# Reshaping an antibody against Rpo5

The starting design is an antibody Fv, a pair of heavy and light variable domains, set against the C-terminal end of DNA-directed RNA polymerase subunit Rpo5.

Target sequence: MKISSHEMVPTHEIIPREEIPLLLEKYSIKMQQFPKLLDTDPLVLEIGATPGDVVKITRMSPTAGESTYYRLVIATSL

Starting design: VH: EVQLVESGGGLVQPKGSLKLSCAASGFTFSDYAMNWVRQAPGKGLEWVARIRIKALNYATYYADSVKDRFTISRDDSQSMLYLQMNNLKTEDTAMYYCVRDAPIKYGDLLLIVLEYWGQGTLVTVSA VL: DIQMTQSTSSLSASLGDRVTISCRASQDVVDLLNWYQQKPDGTVKVLIYYASNRLSGVPSRFSGSGSGTDYSLTISNLEQEDIATYFCQQTLIYPLTFGGGTKLEIK

Predicted structure:
């Protein structure tokens, strides 16, 4: 089942690796500052993300409009 | 007490095959990801392969140097880890270690730490 | 792949010394870096995980530091039992690469 197809569910997309340095520079941040997303997360598996990928999450709200944030996929011990 | 005992090493000619085994005891084998790590004589440690648990469909990962030649597998019912090595090369000569993860919880993270190591089994690939 | 470089392959120091072993990653590894000790008999122990956290039972004279691409293991008050080879390893991206190792000898 694709959970990302529901209208109120945030969309997830993988940021091209070559664009990650530009993103870090734009916001004056380091990779470590991204919240983490475990490689066991069902959404990671659905979009085919792998450890080291940065995932852009876009949420649409009827009242607040579009909001975006980023997460870093990491490998886990399982 | 966690125990990992490797076996199946030996002398083999180039382009030959060998299957390594690791017998695990003292823990619930099926709950842990497992690894092979090797060390060539006088050289450093090289991570070789990893296999995940059943809930992650036994996903496997390999070092570039062994990809398509080595196959990691596990038998949870017998608490056994395996490494099938095909088309062996002299640079595959090494001590091969069976290694269990020690999942370290750090906040919401489950960190990979290679904590439990067997004694190793020696593979020599020589003409 | 991420390359892990320990620029010093061999290090000689005296008992009681403070030594620092360096590890550089070819890209940011986000503190997902472990340090291992291999004794002369071949046994391997993990000392440090997540760049700076000691495992239970590891003496307090061992400490890890660094971030991004540059990491260090420091051994204060060097003891005879610290004769070993020390390896860093990144766990951010497969393959889970080790550094080349730094052999520590005591004179």
């Amino acid at each position: 089942m694709k959970i990302s197809s529901h209208e109120m569910v945030p969309t997830h997309e993988i940021i091209p690796r070559e664009e990650i340095p530009l993103l870090l520079e734009k916001y004056s941040i380091k990779m470590q500052q991204f919240p983490k997303l475990l490689d066991t997360d069902p959404l990671v598996l659905e979009i085919g993300a792998t450890p080291g990928d940065v995932v852009k999450i876009t949420r649409m709200s009827p009242t607040a409009g579009e909001s975006t944030y980023y997460r870093l996929v990491i490998a886990t011990s399982l | 007490e966690v125990q990992l005992v490797e076996s199946g090493g030996g002398l083999v000619q180039p382009k030959g095959s060998l299957k390594l085994s690791c017998a695990a005891s003292g823990f619930t084998f099926s709950d842990y990801a497992m690894n092979w790590v090797r060390q060539a004589p006088g050289k450093g440690l090289e991570w070789v392969a990893r296999i995940r648990i059943k809930a992650l469909n036994y996903a496997t990962y390999y070092a570039d140097s062994v990809k398509d030649r080595f196959t990691i597998s596990r038998d949870d019912s017998q608490s056994m880890l395996y490494l099938q090595m095909n088309n062996l090369k002299t640079e595959d000569t090494a001590m091969y270690y069976c290694v269990r993860d020690a999942p370290i919880k750090y906040g919401d993270l489950l960190l990979i730490v290679l904590e439990y190591w067997g004694q190793g089994t020696l593979v020599t690939v020589s003409a | 792949d991420i390359q892990m470089t320990q620029s010093t392959s061999s290090l000689s120091a005296s008992l009681g010394d403070r030594v620092t072993i360096s590890c550089r990653a070819s890209q940011d590894v986000v503190d997902l870096l472990n340090w291992y000790q291999q004794k002369p008999d071949g046994t391997v122990k993990v000392l440090i995980y997540y760049a700076s956290n000691r495992l239970s039972g590891v003496p307090s004279r061992f400490s890890g530091s660094g971030s991004g691409t540059d990491y260090s293991l420091t051994i204060s008050n060097l003891e005879q039992e610290d004769i070993a080879t020390y390896f860093c390893q990144q766990t951010l991206i497969y393959p889970l690469t080790f550094g080349g190792g730094t052999k520590l000898e005591i004179k």

Every structure and binding outcome here is a computed prediction, not a measurement. Residues are numbered sequentially along each chain, without an antibody numbering scheme.

The heavy chain surrounds the target's tail, A75 to L78. Heavy R50 and R52 hydrogen-bond to its backbone, heavy I112 lies against it, and R52 also forms a salt bridge with target D39. The light chain covers the neighbouring surface, including target M31, Q32, P51, L72 and I74.

## Heavy I53F

Heavy I53, in CDR-H2, rests against target L78 and shares a backbone hydrogen bond with it. With phenylalanine in its place, the modelled interface deteriorates.

F53 still touches L78, but the backbone bond is gone, although heavy D101 gains a bond to target S77. The larger ring may fit less well beside the tail. The starting design remains the running best.

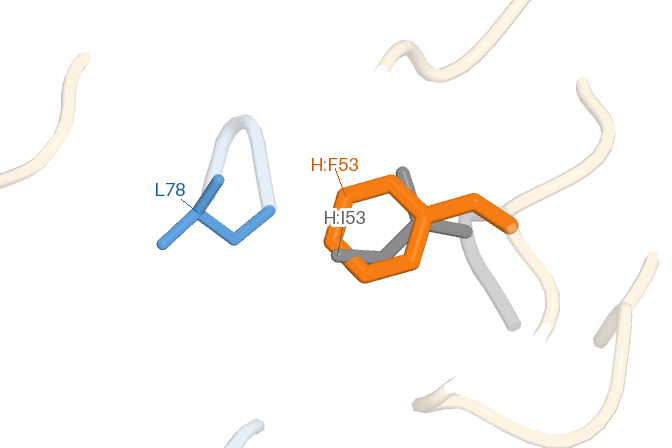
Heavy I53F beside target L78, with the old side chain in gray, the new one in orange and the target in blue. In every panel, a dashed line is a polar contact in that particular model; the text counts only contacts that most of the models share.

## Heavy D31G and L111V

Heavy D31, in CDR-H1, only grazes target L78, and heavy L111, in CDR-H3, only grazes target S77. Shrinking both leaves computed binding about the same, and neither change is kept.

The new residues remain peripheral. Heavy I53 loses its backbone bond to L78 here too, suggesting that this loss alone does not explain the previous result.

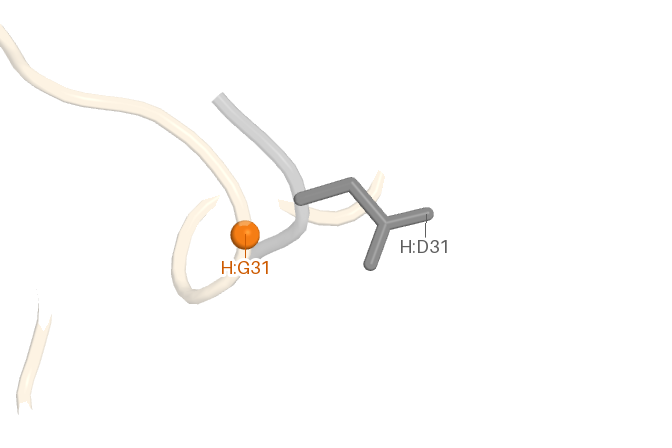
Heavy D31G, with no target residue near enough to draw.

## Light Y94T

Light Y94, in CDR-L3, lies against target P51 and A75. Exchanging it for threonine is predicted to weaken binding.

T94 makes no lasting contact with the target, probably because it is too short to reach the surface the ring covered. Heavy D101 gains a bond to target S77, but tyrosine stays in the running best.

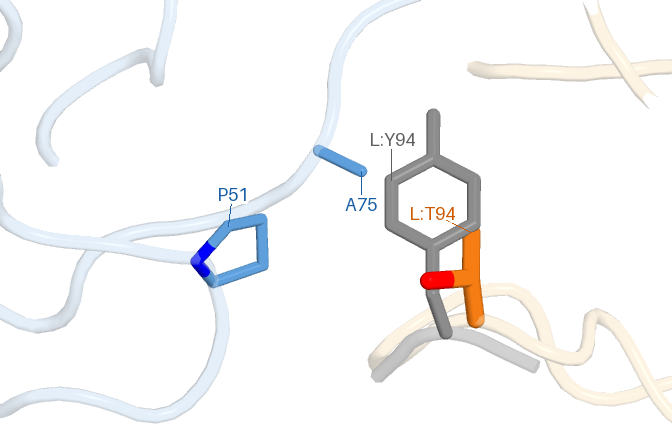
Light Y94T with target P51 and A75.

## Heavy L110P

In CDR-H3, heavy L110 touches target L78 and pairs its backbone with that of S77. When it becomes proline, the modelled interface improves, making this variant the running best.

P110 keeps the backbone pairing, adds a further bond to S77, and settles against target L38 and T76. Proline restricts backbone motion, so it may hold the loop in a shape that suits the tail. Elsewhere, light I93 shifts from target G52 to P51, heavy R50 loses its bond to S77, and heavy L109 leaves target I74.

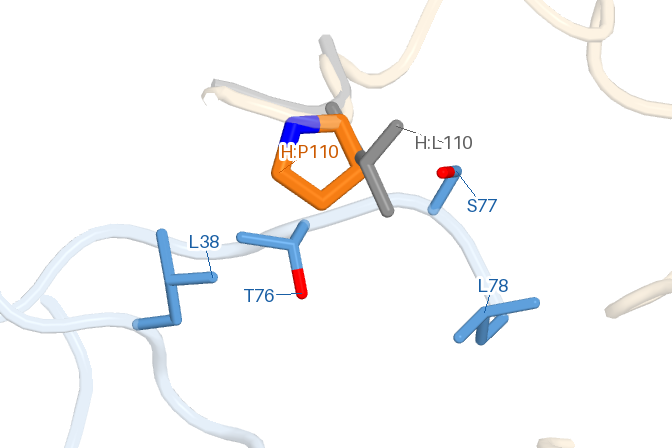
Heavy L110P among target L38, T76, S77 and L78.

## Light V30I and L92K

Light V30, in CDR-L1, contacts target M31, Q32 and L72, while light L92, in CDR-L3, skims P51, G52 and the stretch from L72 to A75. With isoleucine and lysine installed, computed binding goes down sharply.

I30 loses L72. K92 gains a backbone bond to A75, heavy P110 loses its extra bond to S77, and heavy L109 trades target K36 for I74. A charge beside this largely nonpolar patch could be costly, but either change may be responsible, and both are dropped.

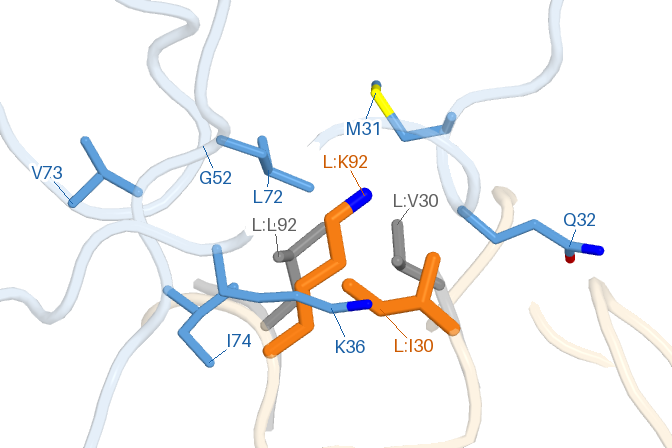
Light V30I and L92K with target M31, Q32, K36, G52 and L72 to I74.

## Heavy Y32L and light L92V

Heavy Y32, in CDR-H1, brushes target L78, and light L92 sits loosely over the patch around target I74. Leucine and valine at these positions are together predicted to weaken binding, so the running best stands.

Heavy L32 stays marginal, light V92 bonds to the backbone of target A75, and light V30 picks up target K36. These contacts do not explain the decline.

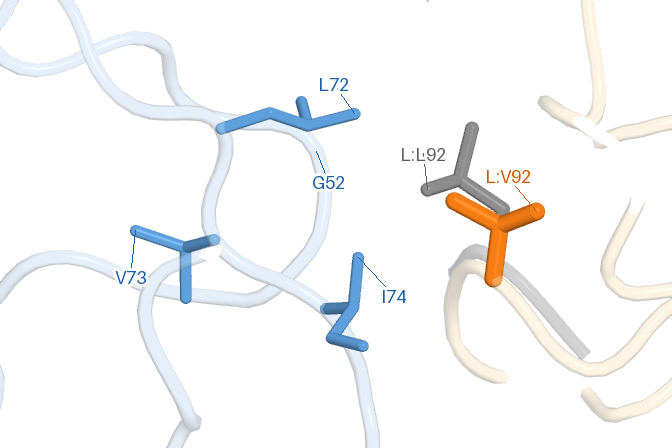
Light L92V facing target G52, L72, V73 and I74.

## Light L92Y

This variant changes only the loosely seated light L92, to tyrosine. The modelled interface is about as good as before, and leucine stays.

Y92 presses against target G52, L72 and I74 and forms the backbone bond to A75. However, light D28 loses target M31 and light Y94 loses P51, so gains and losses may cancel.

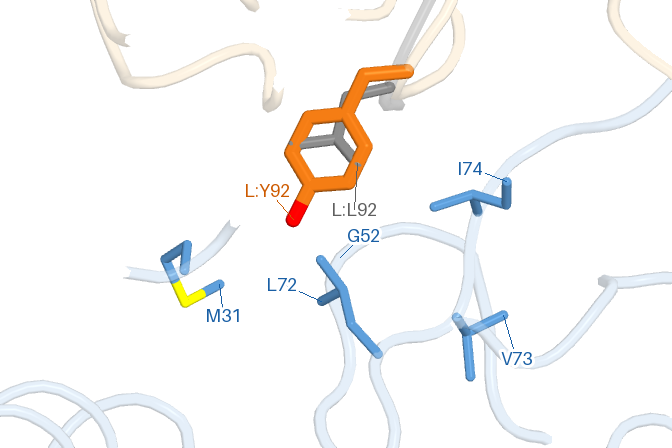
Light L92Y with target M31, G52, L72, V73 and I74.

## Heavy R52N and K105E

Heavy R52, in CDR-H2, forms the salt bridge to target D39, bonds to the backbone of T76 and L78, and leans on L78. Heavy K105, in CDR-H3, has no stable target contact. With asparagine and glutamate replacing them, computed binding goes up, and both changes join heavy L110P in the running best.

The salt bridge disappears and the hydrogen bonds regroup around target S77, which now engages heavy N52, R50 and D101. Heavy L109 regains target I74, while heavy R50 loses its bond to T76, heavy I53 its bond to L78, and heavy A33 its contact with L78. The shorter asparagine may let the tail settle differently. E105 makes no lasting contact, but the changes are not tested apart, so neither can take the credit.

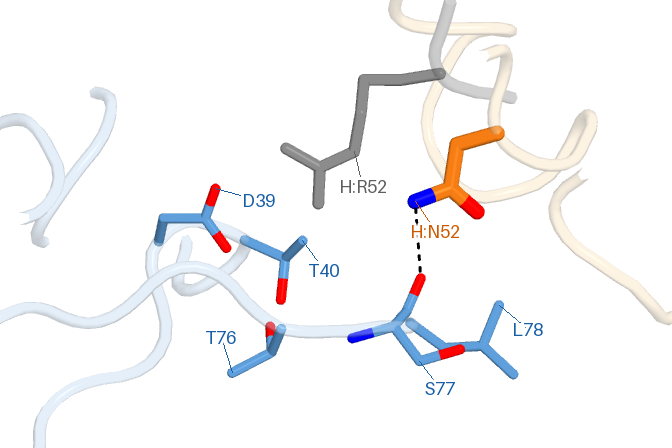
Heavy R52N with target D39, T40 and T76 to L78.

## Light L92F

In the updated running best, light L92 touches target I74 and already has the backbone bond to A75. Phenylalanine here is predicted to strengthen binding, and the change is carried forward.

F92 keeps those contacts and extends to target G52 and L72, plausibly covering the nonpolar patch more fully. Tyrosine reached the same residues without a benefit. Its hydroxyl could be the difference, but so could the heavy chain, which has since changed.

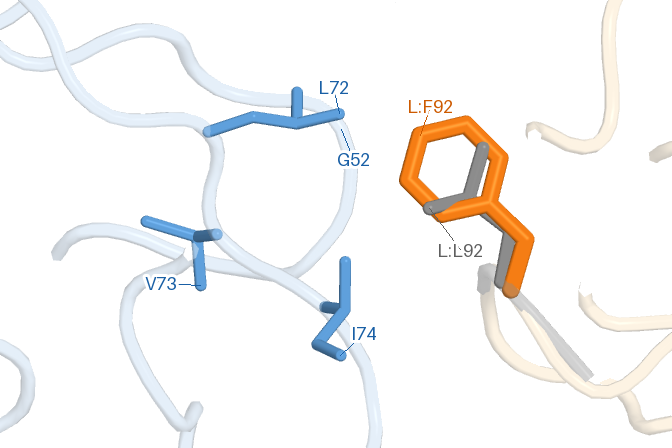
Light L92F against target G52, L72, V73 and I74.

## Light I93V

Next along CDR-L3, light I93 rests on target P51. Computed binding holds steady when it is trimmed to valine.

V93 still reaches P51, so the extra carbon of isoleucine appears to add little. The running best keeps I93.

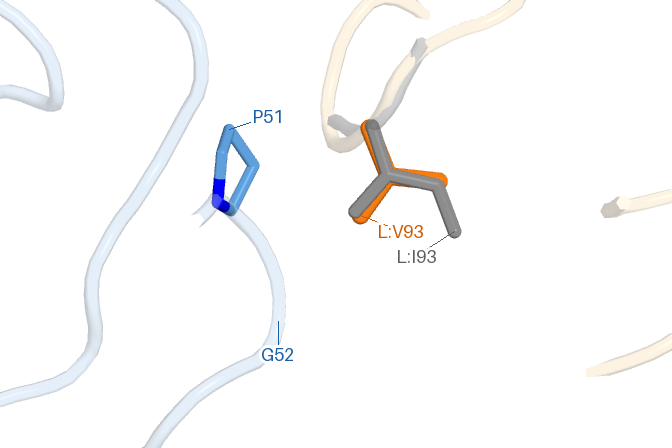
Light I93V near target P51 and G52.

## Heavy L109S

Heavy L109, in CDR-H3, lies across target K36 and I74. Serine leaves the modelled interface roughly level with the running best and is not adopted.

S109 only skirts target K36, L38 and I74, and heavy P110 loses its contact with T76. The leucine's packing seems to contribute little, a reminder that a visible contact need not be an important one.

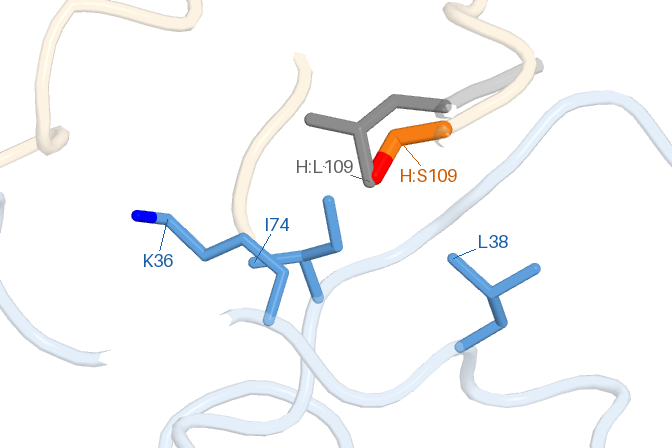
Heavy L109S with target K36, L38 and I74.

## Heavy I112H

Heavy I112, also in CDR-H3, sits against target A75, T76 and S77. On changing it to histidine, the modelled interface deteriorates severely, and the running best is retained.

The variant cannot be placed reliably on the target, so its contacts are unknown. A flat, polar ring may be a poor substitute for a branched aliphatic side chain so close to the tail.

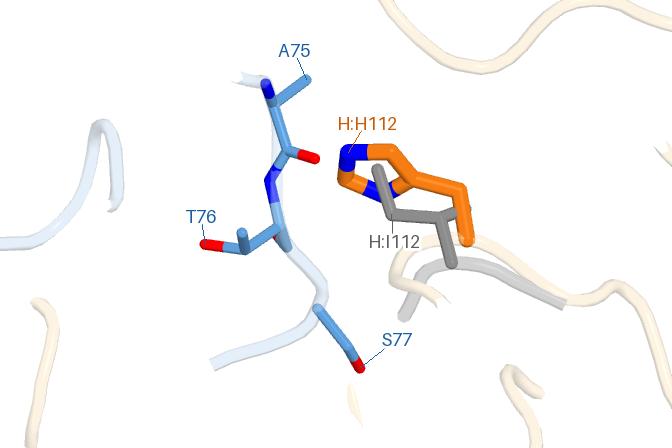
Heavy I112H, overlaid on the earlier design's pose, with target A75, T76 and S77.

## Heavy P110S and light L32Y

Heavy P110 contacts target L38 and T76 and pairs with the S77 backbone, while light L32, in CDR-L1, touches target I74. Computed binding goes down with serine and tyrosine in their places, so neither is kept.

S110 preserves the pairing and adds a hydrogen bond to T76, but gives up proline's packing. Light Y32 keeps I74 and reaches K36. Losing proline's shape and stiffness is a plausible cause, though the tyrosine may also contribute.

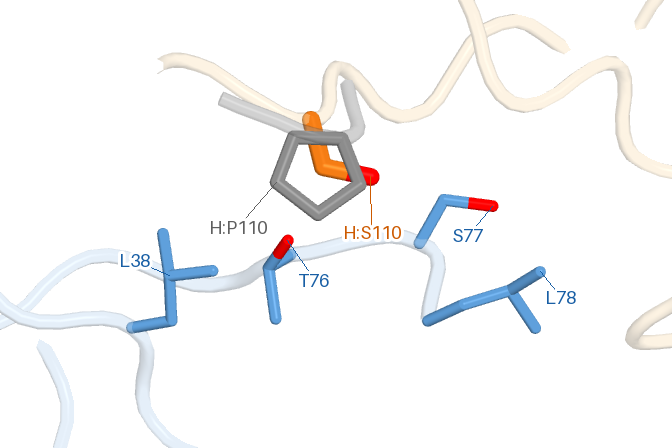
Heavy P110S among target L38, T76, S77 and L78.

## Heavy A102S

Heavy A102, in CDR-H3, has only a glancing contact with target S77. Serine makes no appreciable difference to predicted binding, and alanine stays.

S102 is just as peripheral, and its hydroxyl apparently finds no partner on the target.

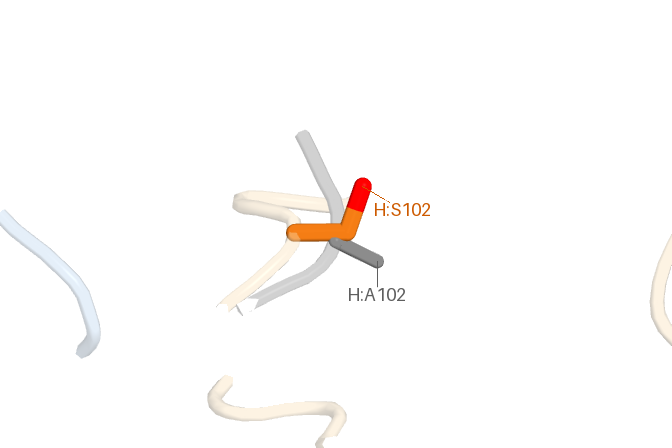
Heavy A102S, with no target residue close enough to appear.

## Heavy I112F and light T91R

Heavy I112 lines target A75 to S77, and light T91, in CDR-L3, just reaches A75. Substituting phenylalanine and arginine is predicted to weaken binding greatly, leaving the running best as it is.

F112 contacts T76 to L78 and no longer A75, while light R91 stays marginal. Heavy R50 gains contacts with S77, but heavy P110 loses both its packing on T76 and its backbone pairing with S77. A ring at heavy 112 may displace the tail, which would agree with the histidine result, although the arginine's effect cannot be separated.

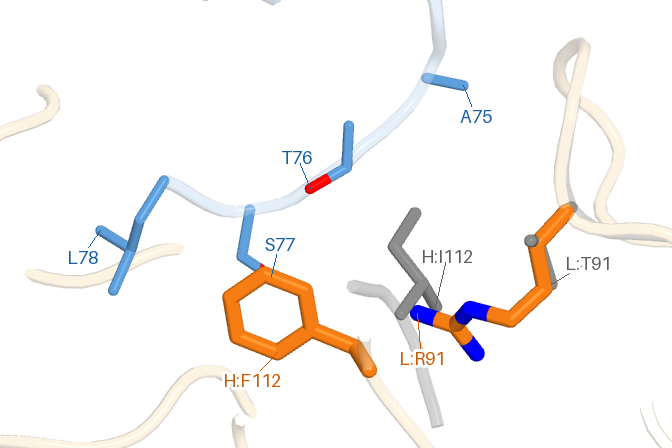
Heavy I112F and light T91R with target A75 to L78.

## The final design

The best design overall carries heavy R52N, K105E and L110P with light L92F. Its interface is modelled with confidence, and its predicted binding is far better than that of the starting design.

Final design: VH: EVQLVESGGGLVQPKGSLKLSCAASGFTFSDYAMNWVRQAPGKGLEWVARINIKALNYATYYADSVKDRFTISRDDSQSMLYLQMNNLKTEDTAMYYCVRDAPIEYGDLPLIVLEYWGQGTLVTVSA VL: DIQMTQSTSSLSASLGDRVTISCRASQDVVDLLNWYQQKPDGTVKVLIYYASNRLSGVPSRFSGSGSGTDYSLTISNLEQEDIATYFCQQTFIYPLTFGGGTKLEIK

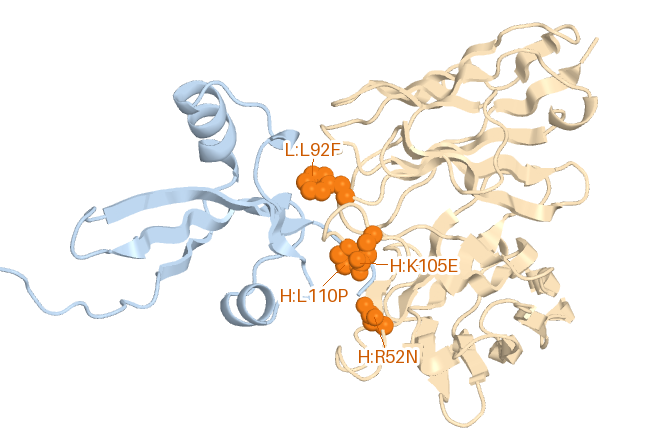
The final complex, with the target in pale blue, the binder in pale orange and the changed side chains as orange spheres.

## What Rpo5 wants from a binder

The predictions favor a close fit around the target's tail. That means proline at heavy 110, against target L38 and T76 and paired with the S77 backbone, and isoleucine at heavy 112, along A75 to S77. Polar side chains at heavy 50, 52 and 101 converge on S77. The salt bridge to target D39 is dispensable, at least when heavy N52 comes with E105.

On the light chain, they favor aromatic cover: phenylalanine at 92 over target G52, L72 and I74, and tyrosine at 94 against A75. Light 93 and heavy 109 tolerate the smaller side chains tried.

They disfavor histidine at heavy 112, phenylalanine at heavy 53 and threonine at light 94. Phenylalanine at heavy 112, serine at heavy 110, arginine at light 91 and lysine or valine at light 92 also look risky, though each appears only alongside another change.